Designing a minibinder for phosphopantetheine adenylyltransferase

The target is phosphopantetheine adenylyltransferase from Bdellovibrionales.

Target sequence: MKTLVYAGSFDPITLGHLDIIKRASNLCDKLIVVVFNSQNKKYQFTTEQRLDFLKKSTENIKNIETDSSQLLLADYMNNNGHFCLVRGLRGAESIDLEESMFVTNKTLSDSLESIFLFASPKYRHISSSLVKELAPYPADLKNFVPLCVAEFLKK

Starting binder: MTAAEKRREARESHAALFAVIDRRYRRLVAKIEANGGRPTPQDVQDLSNLVELLMHVVKDMAKQQ

In silico complex, binder last:
């Protein structure tokens, strides 16, 4: 059984994230999507809200599980017996950042591997920060986030 | 919702998107200027993403005509 882990803040999940989730789910028997919480970061949405968005956005994908953690990513992976991460890449310059993270994670857990999926051109302009910046305004967000997120923000 | 209401909502959404694009662009220019006029690879990617967002808005506006 092949298990992949896709980790992020998902604050909130975007169509860019969902694209990666859908594509990664086809590469494994089980994809675990993990909401991570850092003590030093402020989040727009609670962990429970971010998990709920994830569950609703992925309910039609049969091999998805959702989880949350405050652990270091490498510790989460070791504690659960998981060894393969999925990461998204939006361009060449993000490779340096992802390589640095890979080296750090590999130092903490020698058996960790990372696979990388390039963002689809259709979604490269989308980020959680863009969505959060638009949220105070009467912007139509249905082309940026899953419907459950867009409806929540439209209130 | 009427057609007129849909067009008004679209114009408001486009205005919000333009405001965000403008703010991000000005911030990016300021960052580059603070770096001696030398964009980093990340700055180039951010500019590319702003262009993609702008093109999205322009295409959507063309459909609303």

All structures and binding effects here are computed predictions, not measurements.

1. Carrying L to Y at position 17 and N to H at position 49, the binder is predicted to attach more firmly. On its first helix, Y17 keeps leucine's contacts with target L134 and F144 and adds a hydrogen bond to the backbone of target D140. On the second, H49 leaves target H125 to hydrogen-bond with target R90 and the R124 backbone. Either new anchor could explain the gain, and this mutant becomes the incumbent, the best design so far.

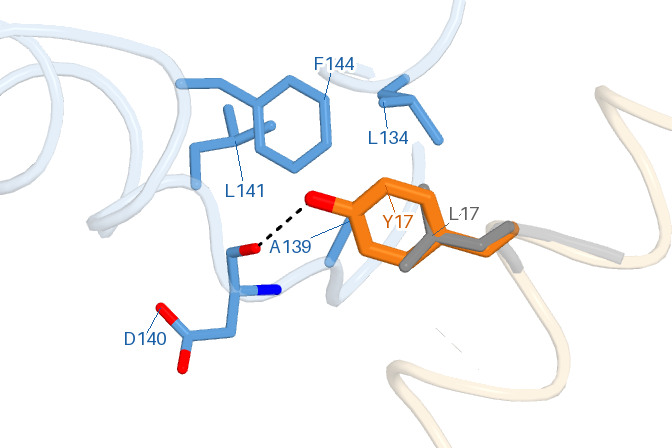
L to Y at position 17 near target L134, D140 and F144, with the old side chain gray, the new one orange and target residues blue. Each close-up shows one of several predicted models, with close polar atoms joined by dashes; the text goes by what most predictions agree on, which may be fewer bonds.

2. The next mutant has Q to D at position 45 and H to F at position 56, both on the second helix. Predicted verdict: an improved binder. D45 hydrogen-bonds to the backbone of target A92 and E93, which glutamine did not; a short carboxylate suits the exposed amides at a helix start. F56 retains target N143 and F144 and also reaches target H125. Both replacements are kept, their separate contributions unknown.

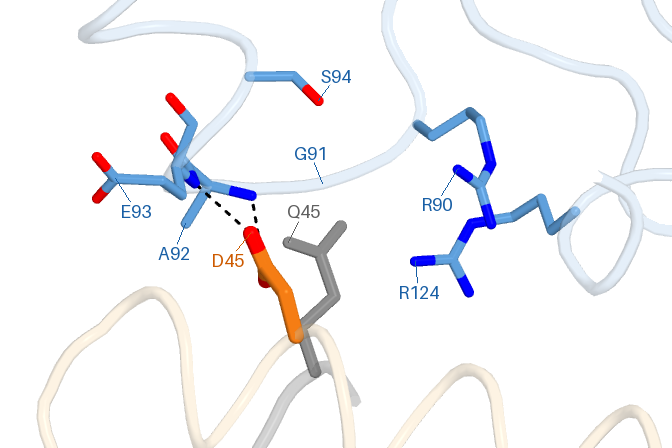
Q to D at position 45, beside target G91, A92 and E93.

3. It would seem that E to K at position 9, with E to A at positions 12 and 52, leaves predicted affinity about where it was. K9 turns a salt bridge with target K154 into a meeting of like charges, A12 only grazes target P138, and A52 trades a salt bridge with target R124 for contact with target H125. The contacts do not explain why these losses are tolerated. The incumbent stays.

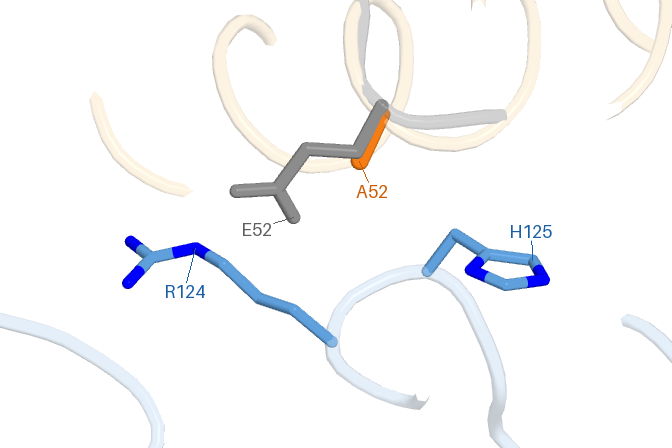
E to A at position 52, with target R124 and H125.

4. Carrying A to F at position 16, the binder is expected to hold less firmly. The ring extends this first-helix position's contact from target Y137 to P138 and A139, but binder A19 loses touch with Y137. Probably the helix lies too close to this target loop to fit a large side chain comfortably. Alanine stays.

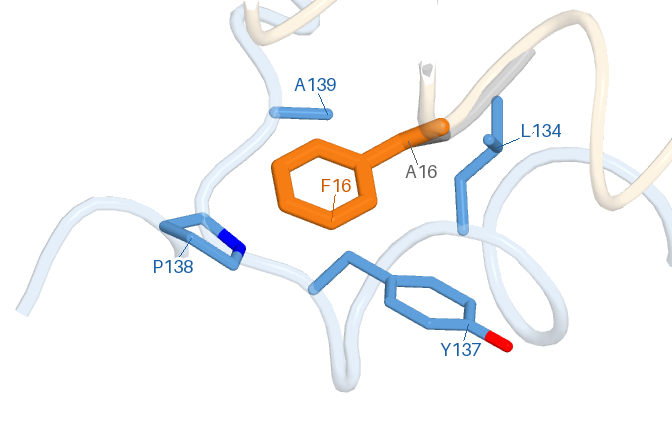
A to F at position 16, beside target Y137, P138 and A139.

5. Now take E to A at position 12, A to L at position 19 and D to E at position 60. The computed verdict is an improved binder. A12 still rests against target P138, L19 offers target Y137 a larger nonpolar surface, and position 60 remains marginal to target N143. Binder A16 and Y17 also gain contact with target A139, suggesting a snugger first helix. No single replacement can be credited, and all three enter the incumbent.

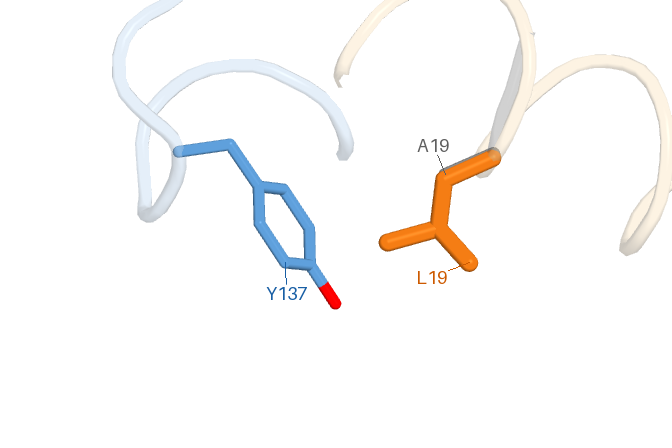
A to L at position 19, with target Y137.

6. Q to S at position 64 appears to leave modelled affinity unchanged. This position, at the end of the second helix, has no lasting contact with the target in either form, so there is little to gain or lose. The incumbent stands.

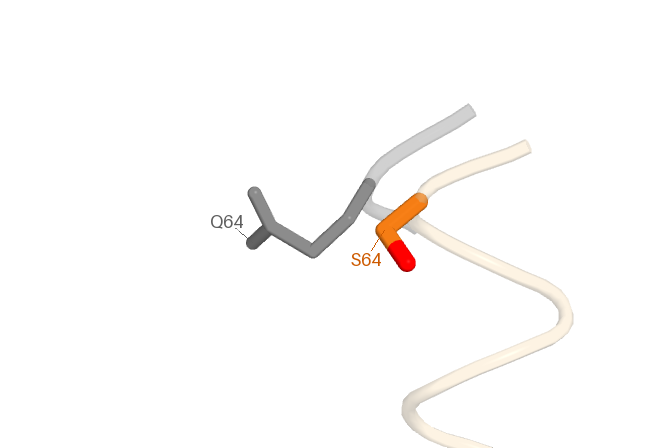
Q to S at position 64, with no target residue near enough to draw.

7. With V to K at position 20 and S to A at position 48, the binder is predicted to attach far less firmly. No reliable bound arrangement emerges. V20 sat among target E133, L134 and Y137, whereas S48 only brushed target R124. Forcing a long, charged lysine into a largely nonpolar site is the likelier cause, though untested alone. Neither replacement is kept.

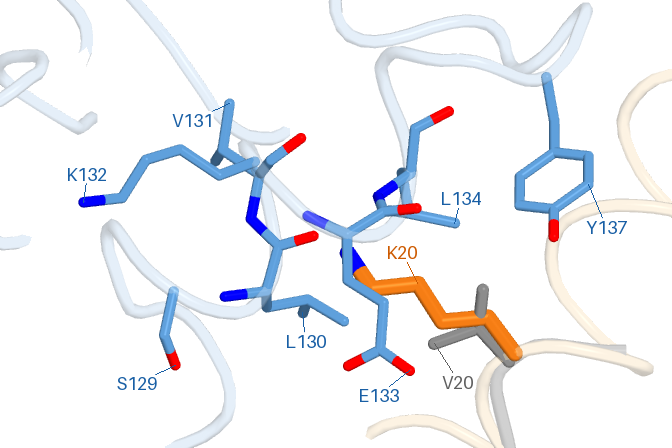
V to K at position 20, overlaid on the incumbent's pose near target E133, L134 and Y137.

8. For S to L at position 13 with F to L at position 56, the predicted verdict is a severely impaired binder. The complex cannot be placed with confidence. S13 lay against target A139 and hydrogen-bonded to the backbone of P138 and D140; leucine is bulkier and has no hydroxyl. L56 removes the ring that met target N143 and F144. Either change could be responsible, and both are dropped.

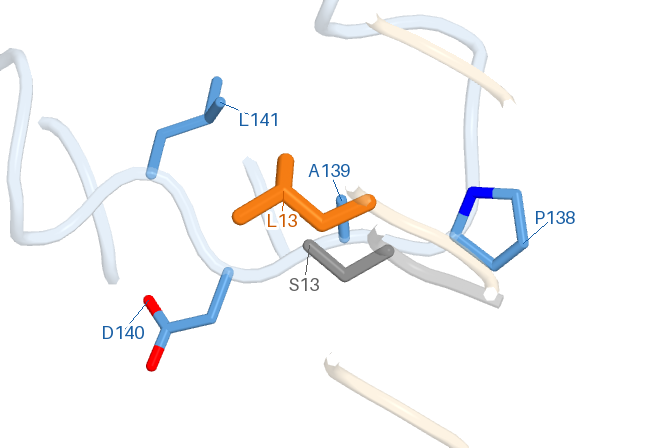
S to L at position 13, beside target P138, A139 and D140.

9. It seems that S to P at position 13 with L to K at position 53 leaves expected affinity far lower. Here too the binding mode is uncertain. Proline lacks both serine's hydroxyl and a backbone amide hydrogen, and tends to distort helices. Lysine brings charge to where L53 nestled among target H125, L130 and F144. Both are plausible culprits, and the incumbent remains.

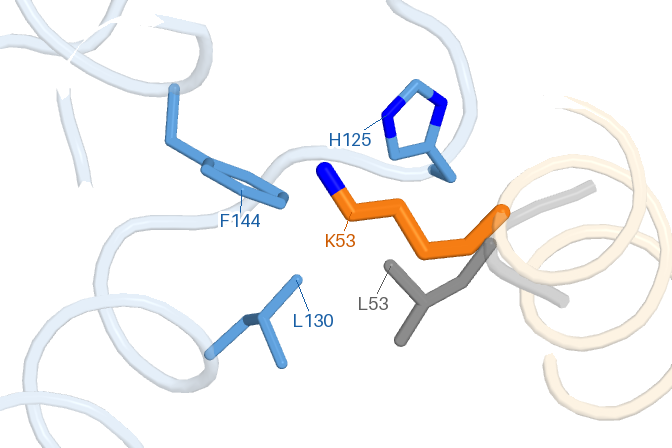
L to K at position 53, overlaid on the incumbent's pose near target H125, L130 and F144.

10. Carrying A to G at position 12 and H to V at position 49, the binder should, by prediction, hold far less firmly. G12 scarcely reaches target P138. V49 cannot make histidine's hydrogen bond to the target R90 backbone and only skims R90, R124 and H125. Binder D45 gains a salt bridge with target R124, but the first helix loses contacts with target Y137 and A139. Blame cannot be divided from this mutant, which is discarded.

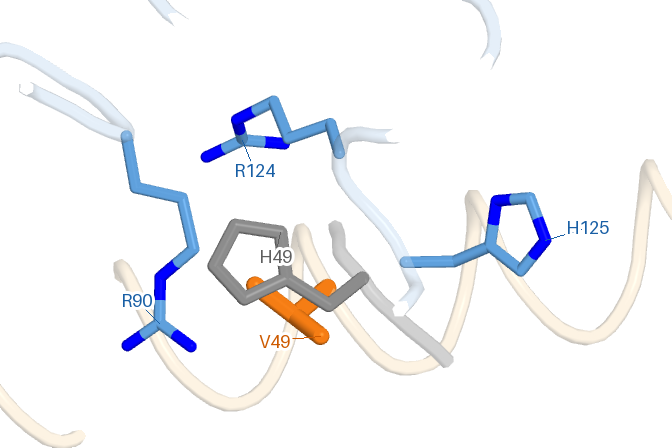
H to V at position 49, with target R90, R124 and H125.

11. Next come R to M at position 24 and E to T at position 52. Modelled verdict: a greatly impaired binder. R24, on the first helix, hydrogen-bonded to target S129, lay against L130 and formed a salt bridge with E133; methionine keeps only a light touch on L130. T52 gives up the salt bridge with target R124 and meets H125 instead. Losing arginine's polar network probably matters more, but the two are not separated, and neither is retained.

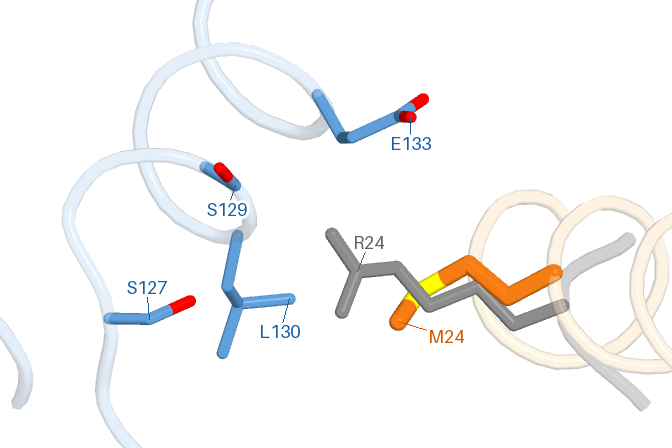
R to M at position 24, with target S129, L130 and E133.

12. On its own, E to A at position 52 would seem to lower predicted affinity. Alanine touches target H125 but cannot pair with target R124, and binder A16 and Y17 lose target A139. The salt bridge appears useful, although mutant 3 tolerated its loss alongside other replacements. Glutamate stays.

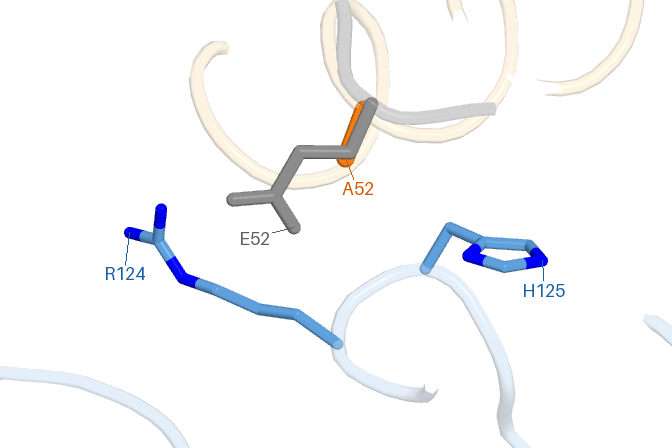
E to A at position 52, near target R124 and H125.

13. Carrying only A to G at position 12, the binder is computed to attach far less firmly. Without the methyl group, contact with target P138 fades, binder A16 and Y17 lose target A139, and binder E9 approaches the like-charged target D140. Glycine's flexibility may also loosen the helix. This replacement could by itself account for mutant 10, so that result says little about valine at position 49. Alanine is retained.

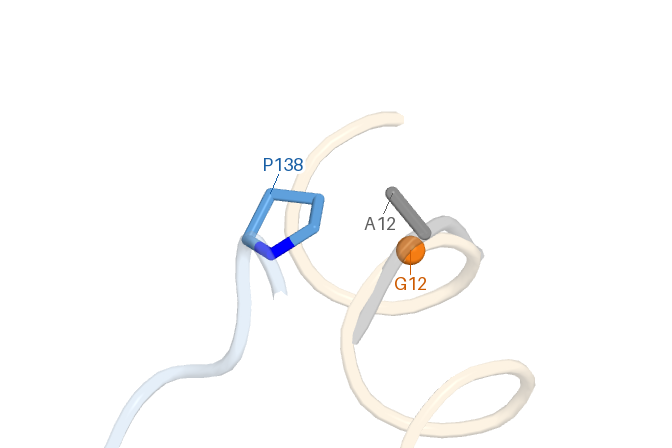
A to G at position 12, with target P138.

14. For S to D at position 13 with L to V at position 19, the predicted verdict is a much poorer binder. D13 keeps target A139 and the hydrogen bond to the D140 backbone, but loses the backbone link to P138. V19 still meets target Y137, while binder Y17 loses its hydrogen bond to D140. A carboxylate beside acidic D140 may unsettle the fit, though position 13 has never been changed alone. The incumbent holds.

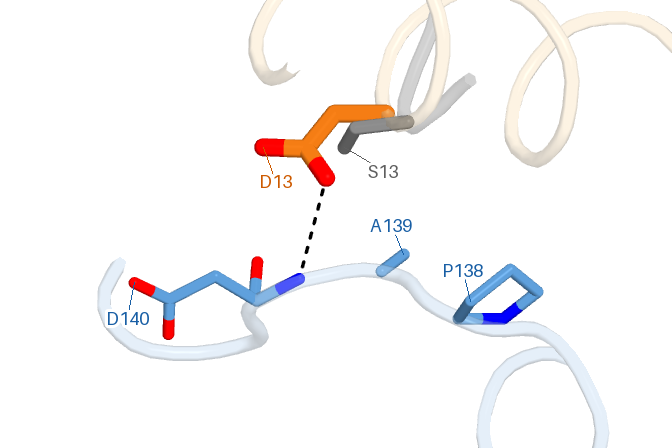
S to D at position 13, near target P138, A139 and D140.

15. It would seem that I to T at position 21 leaves modelled affinity higher. Neither side chain makes steady contact with the target, although binder Y17, one helical turn away, now also rests against target D140. The effect may be indirect, and the contacts do not really explain it. This mutant becomes the incumbent.

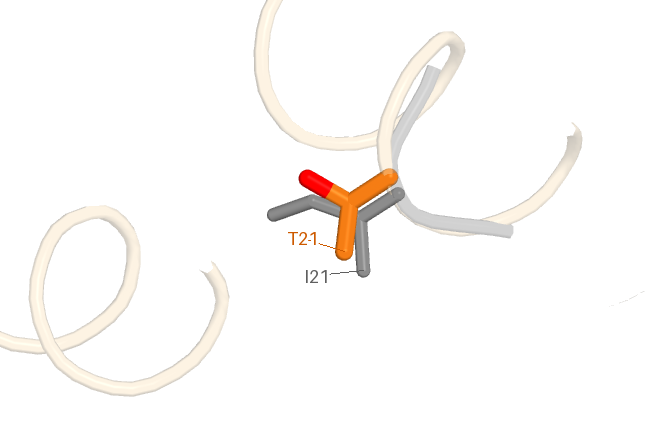
I to T at position 21, with no target residue within drawing range.

16. With Y to K at position 17 and E to L at position 60, the binder is expected to attach far less firmly. No dependable complex is predicted. Y17 touched target A139, D140 and F144 and hydrogen-bonded to the D140 backbone, whereas E60 only grazed target N143. Exchanging the ring for a flexible, charged chain is the more probable cause. Both replacements are dropped.

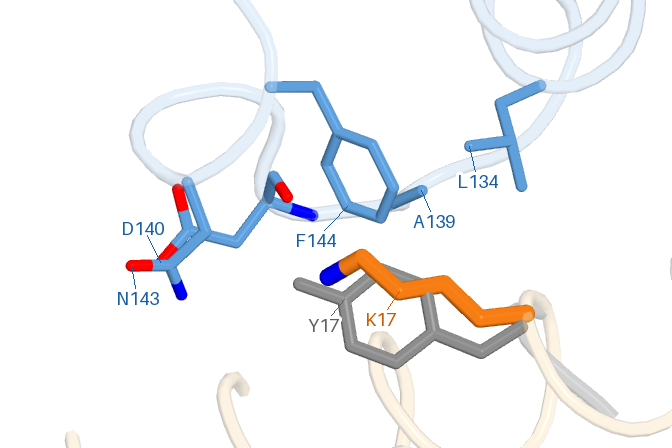
Y to K at position 17, overlaid on the incumbent's pose near target A139, D140 and F144.

17. Consider F to L at position 18, Y to F at position 25 and E to A at position 52. Predicted verdict: a roughly equivalent binder. Positions 18 and 25 stay clear of the target, while A52 keeps target H125 and forfeits the salt bridge with target R124. Set beside mutants 3 and 12, this suggests that the value of that bridge depends on the rest of the binder. The incumbent stays.

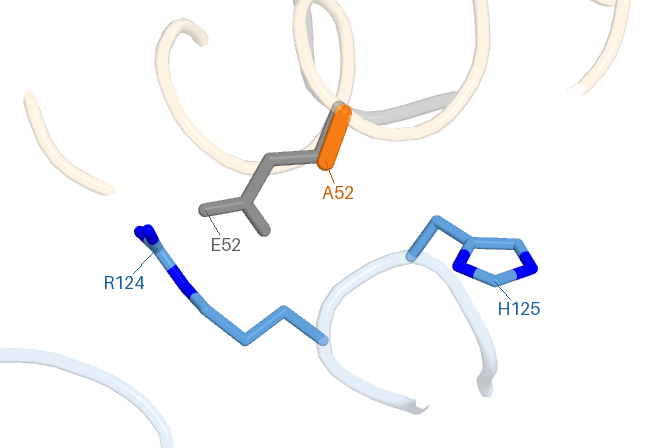
E to A at position 52, beside target R124 and H125.

18. L to H at position 53 with E to Q at position 60 appears to leave computed affinity lower. H53 keeps leucine's neighbors, target H125, L130 and F144, and adds a hydrogen bond to H125. Position 60 stays peripheral to target N143. As with lysine in mutant 9, a polar group probably suits this oily patch poorly, though neither was tested alone. The incumbent is unchanged.

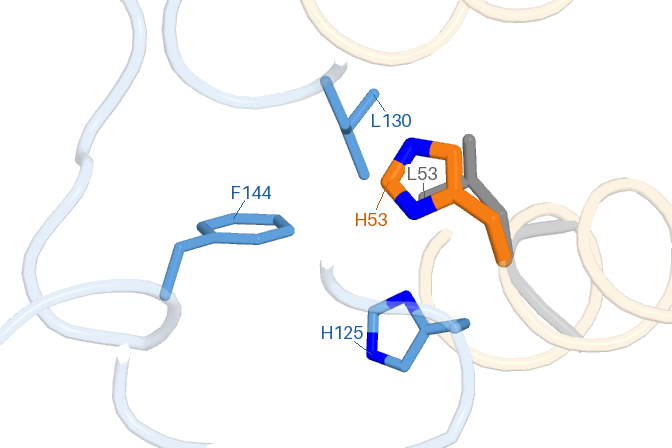
L to H at position 53, with target H125, L130 and F144.

The best design overall is mutant 15, which gathers the replacements of mutants 1, 2, 5 and 15. Its interface is modelled with confidence, and it is predicted to bind far better than the starting design.

Final binder: MTAAEKRREARASHAAYFLVTDRRYRRLVAKIEANGGRPTPQDVDDLSHLVELLMFVVKEMAKQQ

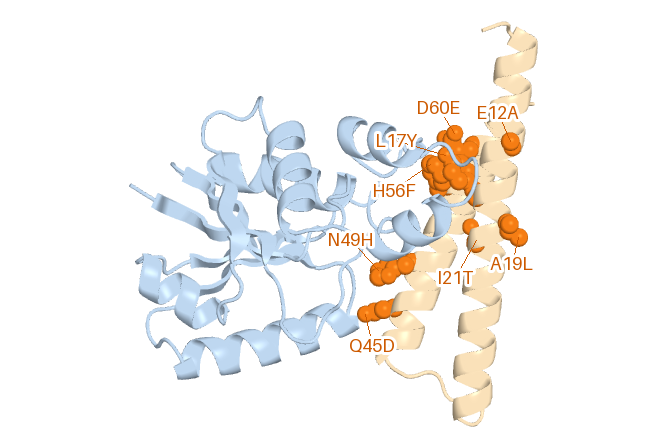
The final complex, with the target pale blue, the binder pale orange and side chains that differ from the start as orange spheres.

For this target, the predictions favor a nonpolar center ringed by polar anchors. Binder V20, L53 and F56 cover target L130, L134 and F144, and L19 meets target Y137. Beside them, Y17 supplies both a ring and a hydrogen bond to the target D140 backbone. Along target P138 to D140, small residues are favored: alanine at binder positions 12 and 16, serine at 13. At the rim, binder R24 engages target S129 and E133, D45 the backbone of target A92 and E93, H49 target R90, and E52, less critically, target R124. Threonine is favored over isoleucine at position 21, for unclear reasons.

The clearest things to avoid, each tested alone, are glycine at position 12 and a bulky ring at 16. Combined mutants also argue against lysine at 17 or 20, polar or charged groups at 53, replacing S13, and giving up the arginine at 24.